# An antibody Fv against a Ligilactobacillus DNA-binding protein

The binder covers a mostly helical surface on a DNA-binding protein from Ligilactobacillus, whose sequence here may be a single domain. The site combines a hydrophobic patch, an exposed helix face and a glutamate-bearing stretch at the C-terminus.

Target sequence: MIPVEVSADGFMEQLLSVATKEFEKRMKLSTKTYELSPYPTQAEIKEKLNIGADKLSQWYAMGLKKQIWSDRQVRVERSELQRFLRENFEI

Starting Fv: VH: EVQLVESGGGVVQPGGSLRLSCAVSGFIVSDNKMHWVRQAPGKGLDWVSLILRYGGRTYYADSVKGRFTISRDSSKNSLYLQMNSLRTEDTALYYCAKEPRSTFGDDVQALDIWGQGTMVTVSS VL: DIQMTQSPSSLSASVGDRVTITCRASQSISKYLNWYQQKPGKAPKLLIYVASTLQSGVPSRFSGSGSGTDFTLTISSLQPEDFATYYCQQFYSFPWTFGPGTKVDIK

Predicted complex (target, then binder):
Amino acid sequence: MIPVEVSADGFMEQLLSVATKEFEKRMKLSTKTYELSPYPTQAEIKEKLNIGADKLSQWYAMGLKKQIWSDRQVRVERSELQRFLRENFEI
Amino acid sequence: EVQLVESGGGVVQPGGSLRLSCAVSGFIVSDNKMHWVRQAPGKGLDWVSLILRYGGRTYYADSVKGRFTISRDSSKNSLYLQMNSLRTEDTALYYCAKEPRSTFGDDVQALDIWGQGTMVTVSS
Amino acid sequence: DIQMTQSPSSLSASVGDRVTITCRASQSISKYLNWYQQKPGKAPKLLIYVASTLQSGVPSRFSGSGSGTDFTLTISSLQPEDFATYYCQQFYSFPWTFGPGTKVDIK
Repeated sequence: MIPVEVSADGFMEQLLSVATKEFEKRMKLSTKTYELSPYPTQAEIKEKLNIGADKLSQWYAMGLKKQIWSDRQVRVERSELQRFLRENFEI
Repeated sequence: EVQLVESGGGVVQPGGSLRLSCAVSGFIVSDNKMHWVRQAPGKGLDWVSLILRYGGRTYYADSVKGRFTISRDSSKNSLYLQMNSLRTEDTALYYCAKEPRSTFGDDVQALDIWGQGTMVTVSS
Repeated sequence: DIQMTQSPSSLSASVGDRVTITCRASQSISKYLNWYQQKPGKAPKLLIYVASTLQSGVPSRFSGSGSGTDFTLTISSLQPEDFATYYCQQFYSFPWTFGPGTKVDIK
């Protein structure tokens, strides 16, 4: 047996800390998507999710469905955004 | 240990069919975005297909749409490529490949793990 | 579809040389580009993702730069084990597309 009890405890605490931070990050993102209105505009999406125009444009190119409303404003249904994020990223 | 092992390649005539398999170990196939990429002998890399996580939405290169079907079987932890109506230009070494697990803020879209490939030869 | 081109198609260089490979996209792909290394008889290996980030385990002599349509892979001091073909690949949109490759031979 390698005498790593102190190292094992420290390693396990570090591993648990990293796992906890990743879980909290995912919970924050999940919570942020529920804070969106049901049909957010591109501006709302970028602000609430803290992403830029390049990233949102890539998401359209990756298959995120958008809607063009009668005022020519581009919107994305919240449930579609949640589906897209679930299928393409860990959230 | 993460590993991808392709099988099912062989020699077929034009118009024939083959089913490629990719045995996956070290991760759950349905939790990951999985790809097929091919390489004709002496040629470059040619992206073939993708299956997304969970819901299994699929994407295909135009050259294979309607002829090839990517799928997976979670009970066998395996990825498949059903290839129908094969043509001589489909002759290639076929790799399965995986994207890294990617979180929203850690947006890595690449092919970090590859198998060694299985050879498909379509000739009369 | 987004077409990718690479230059040069092949090159020969001496150990220690600085080697630069370029990749061009037919439309802007922002920074959504990866680089792969493939040695003869082997599967490709991811070198650089998102234009400039080194994959774990890749030597620091490799670097990537660029955005938009023009991208560069640089090997600051070529080593004998760098004999390979290098591919760029865009992941901006489907279908994903690779460049035709650049073959690097060591003199």

Every structure and every effect on binding described here comes from computation, and none is measured. Binder residues carry H: for the heavy chain or L: for the light chain, and target residues have no prefix. Numbering is sequential along each chain and follows no antibody scheme.

At the outset, CDR-H2 lies against the target from R83 to E90, and CDR-H3 reaches E90, K55 and the hydrophobic patch around W59. The light chain covers Q58, A61 and M62. Each step modifies the running best, initially the starting Fv.

## The CDR-H3 backbone and the light-chain loops

Step 1. For binding to the target, H:S102G is predicted to be strongly detrimental. The serine, in CDR-H3, makes a backbone-to-backbone hydrogen bond with E90, whereas the variant has no reliable placement on the target. Glycine could form the same bond, so its extra flexibility may be unsettling the loop. Serine stays.

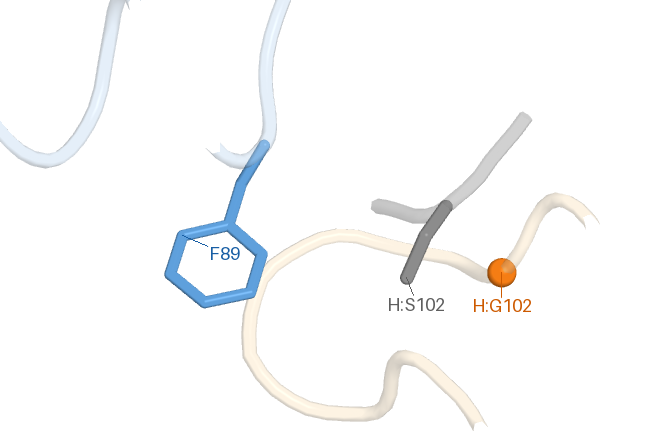
H:S102G near target F89, with the old side chain in gray, the new one in orange and target residues in blue. In every panel, a dashed line is a polar contact in that particular model; some don't hold up in repeat predictions, and the text doesn't count them.

Step 2. Once the L:S93D variant is adopted, the binder is expected to bind the target far more loosely. This CDR-L3 serine rests against A61, and with aspartate the complex cannot be modelled with confidence. A carboxylate pressed against an alanine would probably shed water without gaining a charged partner. The substitution is dropped.

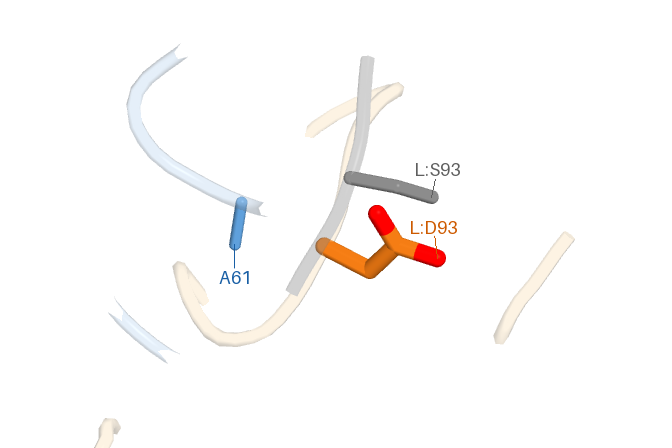
L:S93D beside target A61.

Step 3. Here's the takeaway for L:Y32S: predicted binding deteriorates sharply. The tyrosine ring of CDR-L1 lies against Q58, and no dependable binding mode emerges without it. Serine retains a hydroxyl but is likely too short to cover the glutamine. The starting Fv remains the running best.

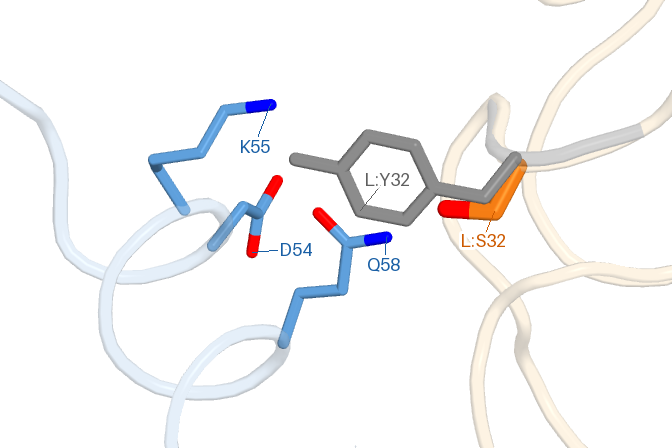
L:Y32S laid onto the earlier design's pose, with target D54, K55 and Q58.

## The hydrophobic patch and M62

Step 4. Change: H:F104P. Predicted effect on the binder's hold on the target: tighter. The CDR-H3 phenylalanine contacts L29, L49, I51, W59 and L85. Proline keeps L29, W59 and L85, gives up the other two, and adds both packing against F89 and a backbone hydrogen bond to K55. Elsewhere, H:R53 stops packing against E90.

The smaller ring is still nonpolar, and the gain may come from the loop settling where it can reach K55 and F89. This variant becomes the running best.

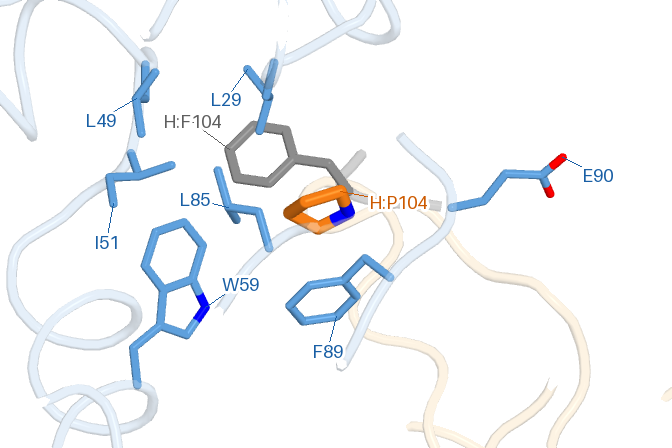
H:F104P among target L29, L49, I51, W59, L85 and F89.

Step 5. Following L:F94Y, this binder is predicted to bind the target more tightly. Both rings sit against M62 from CDR-L3, a favorable pairing of aromatic and methionine side chains, while H:P104 loses its contact with L85. The added hydroxyl may suit a partly polar setting, but no new contact accounts for the gain. Tyrosine is carried forward.

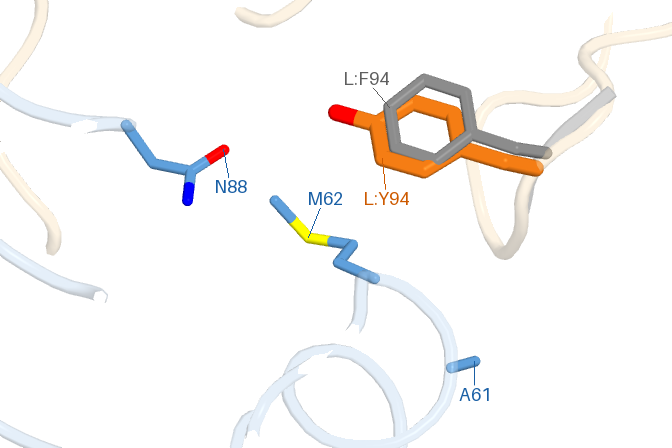
L:F94Y with target A61, M62 and N88.

Step 6. All told, the H:Q109K variant binds the target more weakly in the prediction. The CDR-H3 glutamine contacts M62, and lysine contacts both M62 and F89. H:R57 gains a salt bridge with E80, and H:P104 exchanges L29 for L85 and I91. The added contacts bring no net benefit, perhaps because a positive charge is costly between two nonpolar side chains. Glutamine stays.

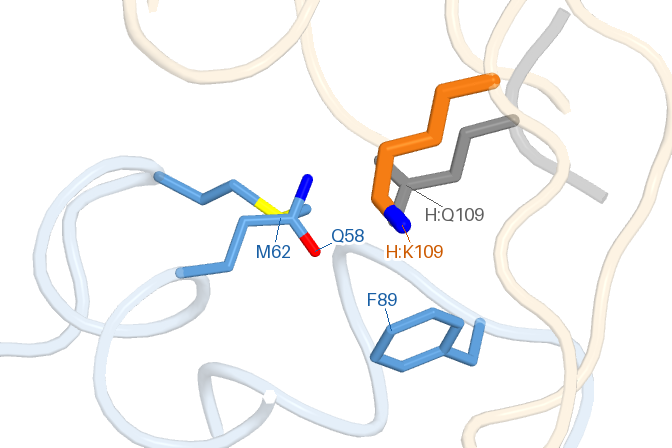
H:Q109K with target Q58, M62 and F89.

## The helix face and E90

Step 7. For binding to the target, L:Y32D is expected to be highly detrimental. Replacing the ring that covers Q58 leaves the Fv with no trustworthy position on the target. Aspartate might be drawn to K55, but it also faces the like charge of D54. Since neutral serine fares badly too, the missing ring is the simpler explanation. Tyrosine is retained.

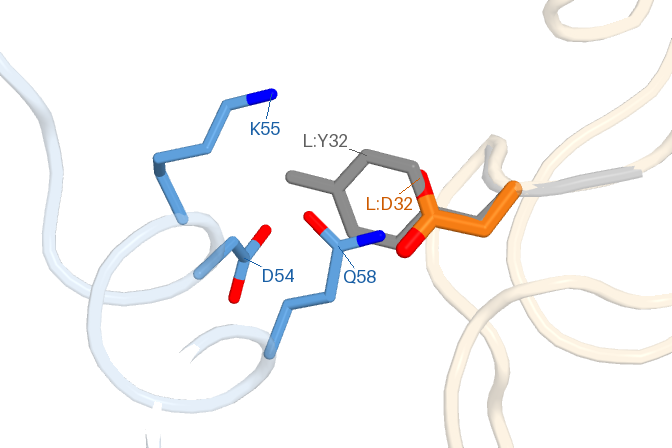
L:Y32D laid onto the earlier design's pose, near target D54, K55 and Q58.

Step 8. Once the L:S93V variant is adopted, the modelled binder holds the target more loosely. Valine touches A61 just as serine does, and H:P104 regains L85, so the contacts offer no clear cause. A branched side chain may be awkward this close to the helix. The running best is unchanged.

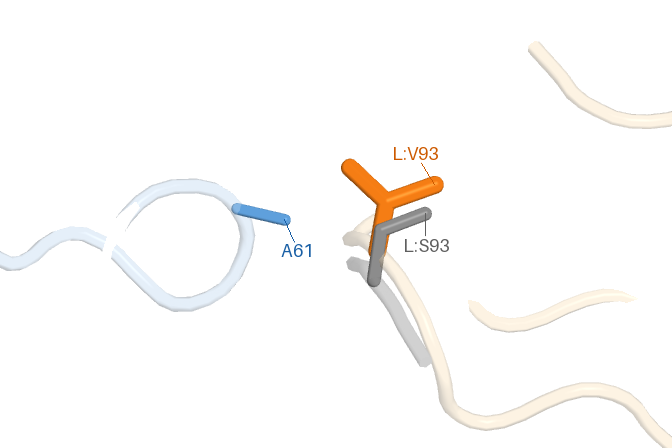
L:S93V beside target A61.

Step 9. Here's the takeaway for H:R101Y together with L:Y32W: computed binding deteriorates. In CDR-H3, the arginine both packs against E90 and forms a salt bridge with it, and tyrosine preserves only the packing. In CDR-L1, tryptophan extends the contact from Q58 to D54 and K55. Losing the charge pair is a plausible cost, but neither substitution is tested alone, so the effect cannot be assigned. Neither is kept.

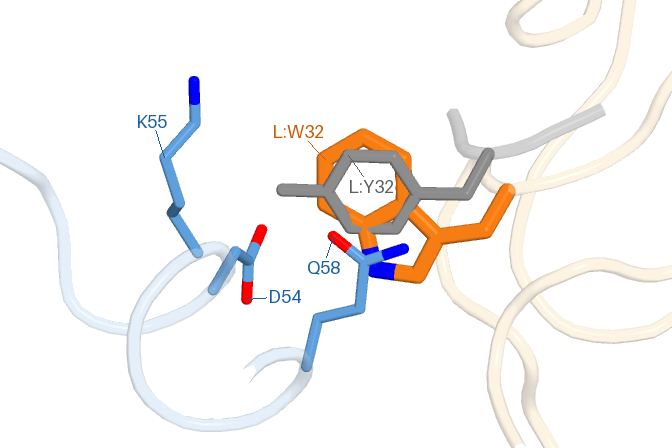
L:Y32W, one of the paired substitutions, with target D54, K55 and Q58.

Step 10. Change: H:S102R. Expected effect on the binder's hold on the target: looser. The backbone hydrogen bond with E90 survives and H:P104 picks up L85, but the arginine side chain finds no target partner. An unpaired charge next to H:R101 may be unfavorable, although the contacts do not establish this. Serine stays.

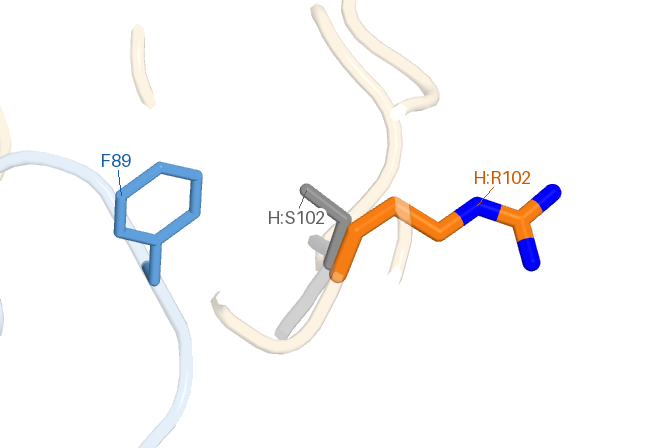
H:S102R near target F89.

## Around A61 and M62

Step 11. Following L:Y94D, this binder is predicted to bind the target much less tightly. Tyrosine covers M62, whereas the aspartate variant yields no convincing complex. Phenylalanine and tyrosine both support this interface, which suggests that the methionine needs a broad, uncharged partner. Tyrosine remains.

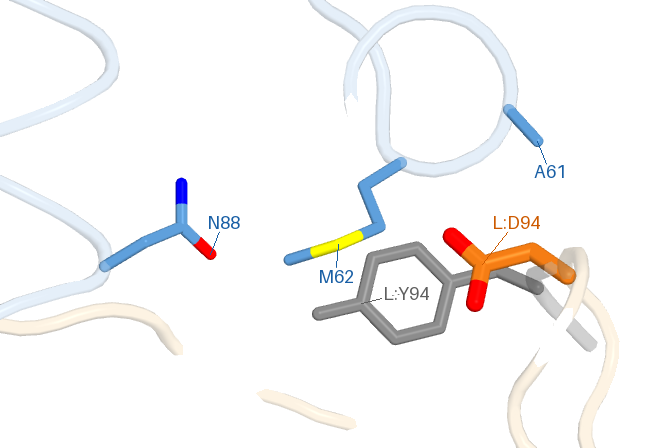
L:Y94D laid onto the earlier design's pose, with target A61, M62 and N88.

Step 12. All told, the H:Y59K variant is computed to bind the target more weakly. The CDR-H2 tyrosine hydrogen-bonds to the backbone of M62, while lysine only grazes M62 and G63. H:L52 also loses N88, although H:R57 gains packing against E87 and H:P104 against L85. A rigid ring probably positions a hydrogen-bond donor better than a flexible chain does. The substitution is dropped.

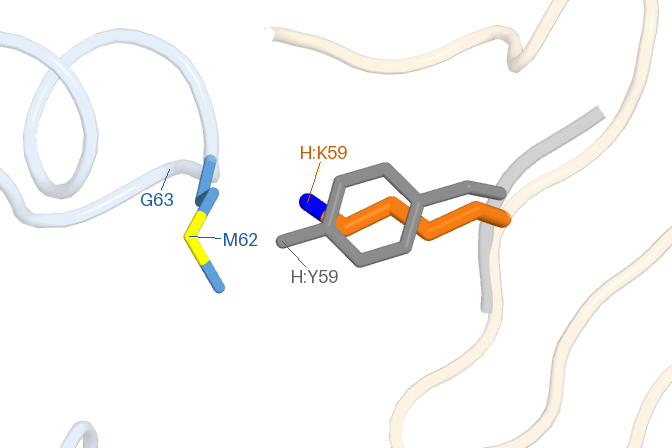
H:Y59K with target M62 and G63.

Step 13. For binding to the target, L:S93A is predicted to be beneficial. Alanine keeps the contact with A61, and the neighboring L:Y94 now hydrogen-bonds to N88. Alanine ranks above serine, valine and aspartate here, which suggests that a very small nonpolar side chain lets CDR-L3 sit best against the helix. This variant is the new running best.

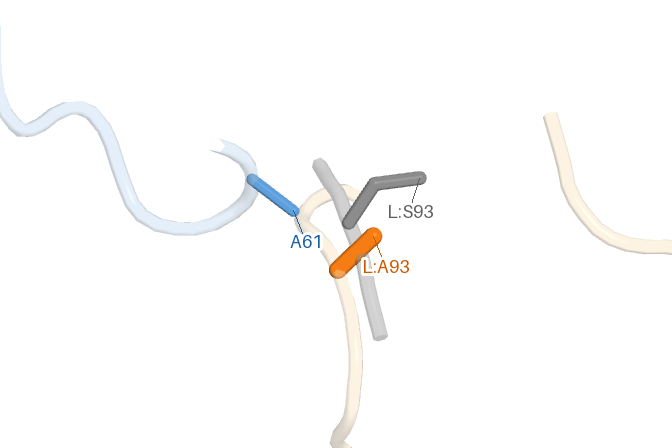
L:S93A beside target A61.

## CDR-H3 and the flanking loops

Step 14. Once the H:S102F variant is adopted, the binder is expected to bind the target about as before. The backbone hydrogen bond with E90 persists, the ring makes no target contact, and H:G105 gains a backbone hydrogen bond to K55. The position seems to act through its main chain, tolerating a bulky neutral residue better than glycine or arginine. The running best keeps serine.

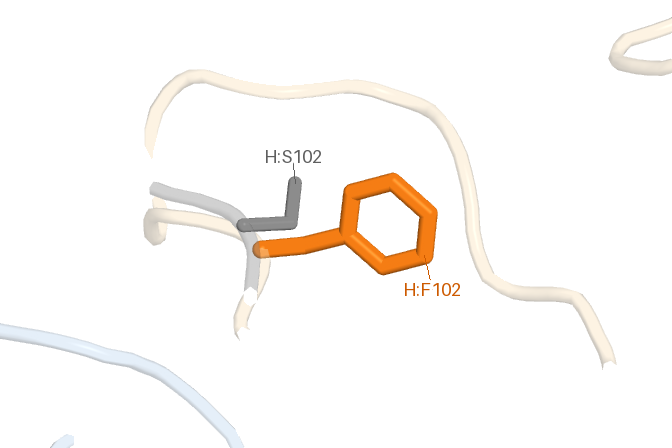
H:S102F, with no target residue close enough to be drawn.

Step 15. Here's the takeaway for the reversion H:P104F: predicted binding holds about steady. In the running best, proline contacts L29 and F89 and hydrogen-bonds to K55 through its backbone. Phenylalanine preserves all of this and adds I51, W59 and L85.

The starting phenylalanine lacks the K55 bond and the F89 contact, so the gain in step 4 may reflect those interactions more than proline itself. Filling more of the patch brings no evident advantage, and proline stays.

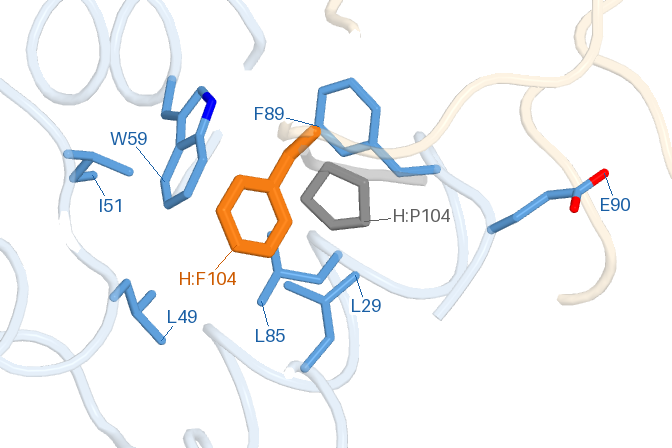
H:P104F among target L29, I51, W59, L85 and F89.

Step 16. Change: H:S102F together with L:Y92F. Predicted effect on the binder's hold on the target: tighter. H:F102 keeps the backbone bond with E90, and H:G105 again bonds to K55. In CDR-L3, phenylalanine covers S57, Q58 and A61 just as tyrosine does.

Because H:S102F alone is neutral on the same running best, the gain likely depends on L:Y92F, by itself or in combination. Removing a hydroxyl with no target hydrogen bond may make the ring easier to bury. Both substitutions are carried forward.

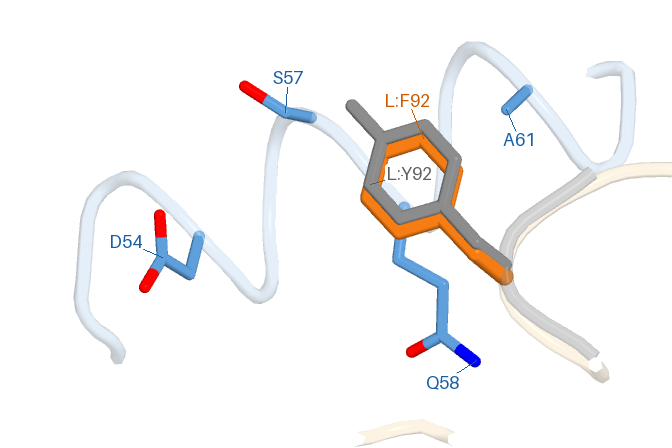
L:Y92F with target D54, S57, Q58 and A61, the old binder laid onto the new pose.

Step 17. Following H:R53G, this binder is expected to bind the target far less tightly. The CDR-H2 arginine hydrogen-bonds to the backbones of R86 and F89, shares a main-chain bond with E87, packs against E87 and F89, and forms a salt bridge with E90. Glycine keeps no lasting contact.

The disruption spreads to E90, which loses packing from H:R101 and its backbone bond with H:F102. H:K33 shifts its hydrogen bond to the backbone of N88 and H:D107 gains packing against F89, evidently too little to compensate. The arginine appears to organize this end of the interface, and it stays.

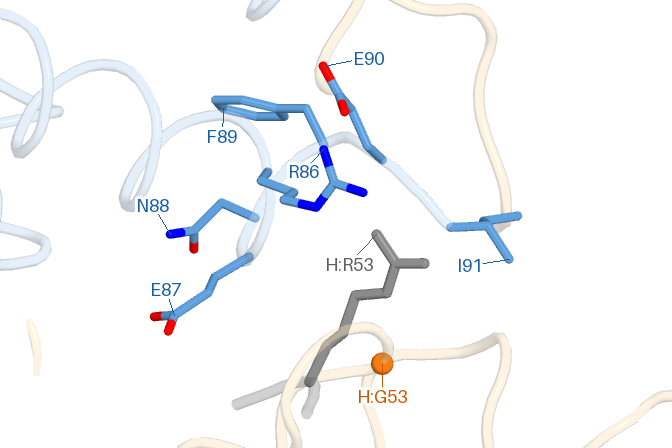
H:R53G with the target stretch from R86 to I91.

## The whole interface

The best design overall comes from step 16 and carries H:S102F, H:F104P, L:Y92F, L:S93A and L:F94Y. Its interface is modelled with confidence, and its predicted binding is far better than that of the starting Fv.

Final Fv: VH: EVQLVESGGGVVQPGGSLRLSCAVSGFIVSDNKMHWVRQAPGKGLDWVSLILRYGGRTYYADSVKGRFTISRDSSKNSLYLQMNSLRTEDTALYYCAKEPRFTPGDDVQALDIWGQGTMVTVSS VL: DIQMTQSPSSLSASVGDRVTITCRASQSISKYLNWYQQKPGKAPKLLIYVASTLQSGVPSRFSGSGSGTDFTLTISSLQPEDFATYYCQQFFAYPWTFGPGTKVDIK

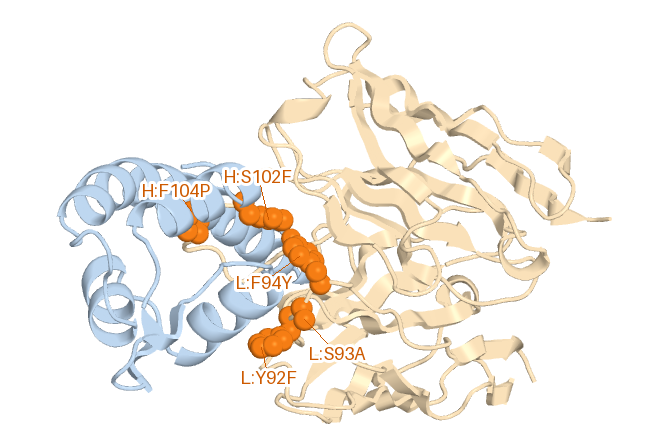
The final complex, with the target in pale blue, the binder in pale orange and the side chains that differ from the start as orange spheres.

Along the target's C-terminal stretch, the predictions favor positive side chains that have acidic partners. H:R53 has the clearest support, pairing with E90 and bonding to the nearby backbone. H:R101 also pairs with E90 and H:R57 with E87, though neither is tested alone. H:102 needs to present its backbone to E90, which serine and phenylalanine both do without penalty. The patch around L29, W59 and F89 accepts proline or phenylalanine at H:104, with the loop's backbone bonded to K55.

On the helix face, the predictions favor uncharged rings: tyrosine at L:32 over Q58, phenylalanine at L:92 in the company of H:F102, and tyrosine at both L:94 and H:59 beside M62. Opposite A61, they favor alanine at L:93. They argue against aspartate at L:32, L:93 or L:94, serine at L:32, valine at L:93, glycine at H:53 or H:102, lysine at H:59 or H:109, and arginine at H:102.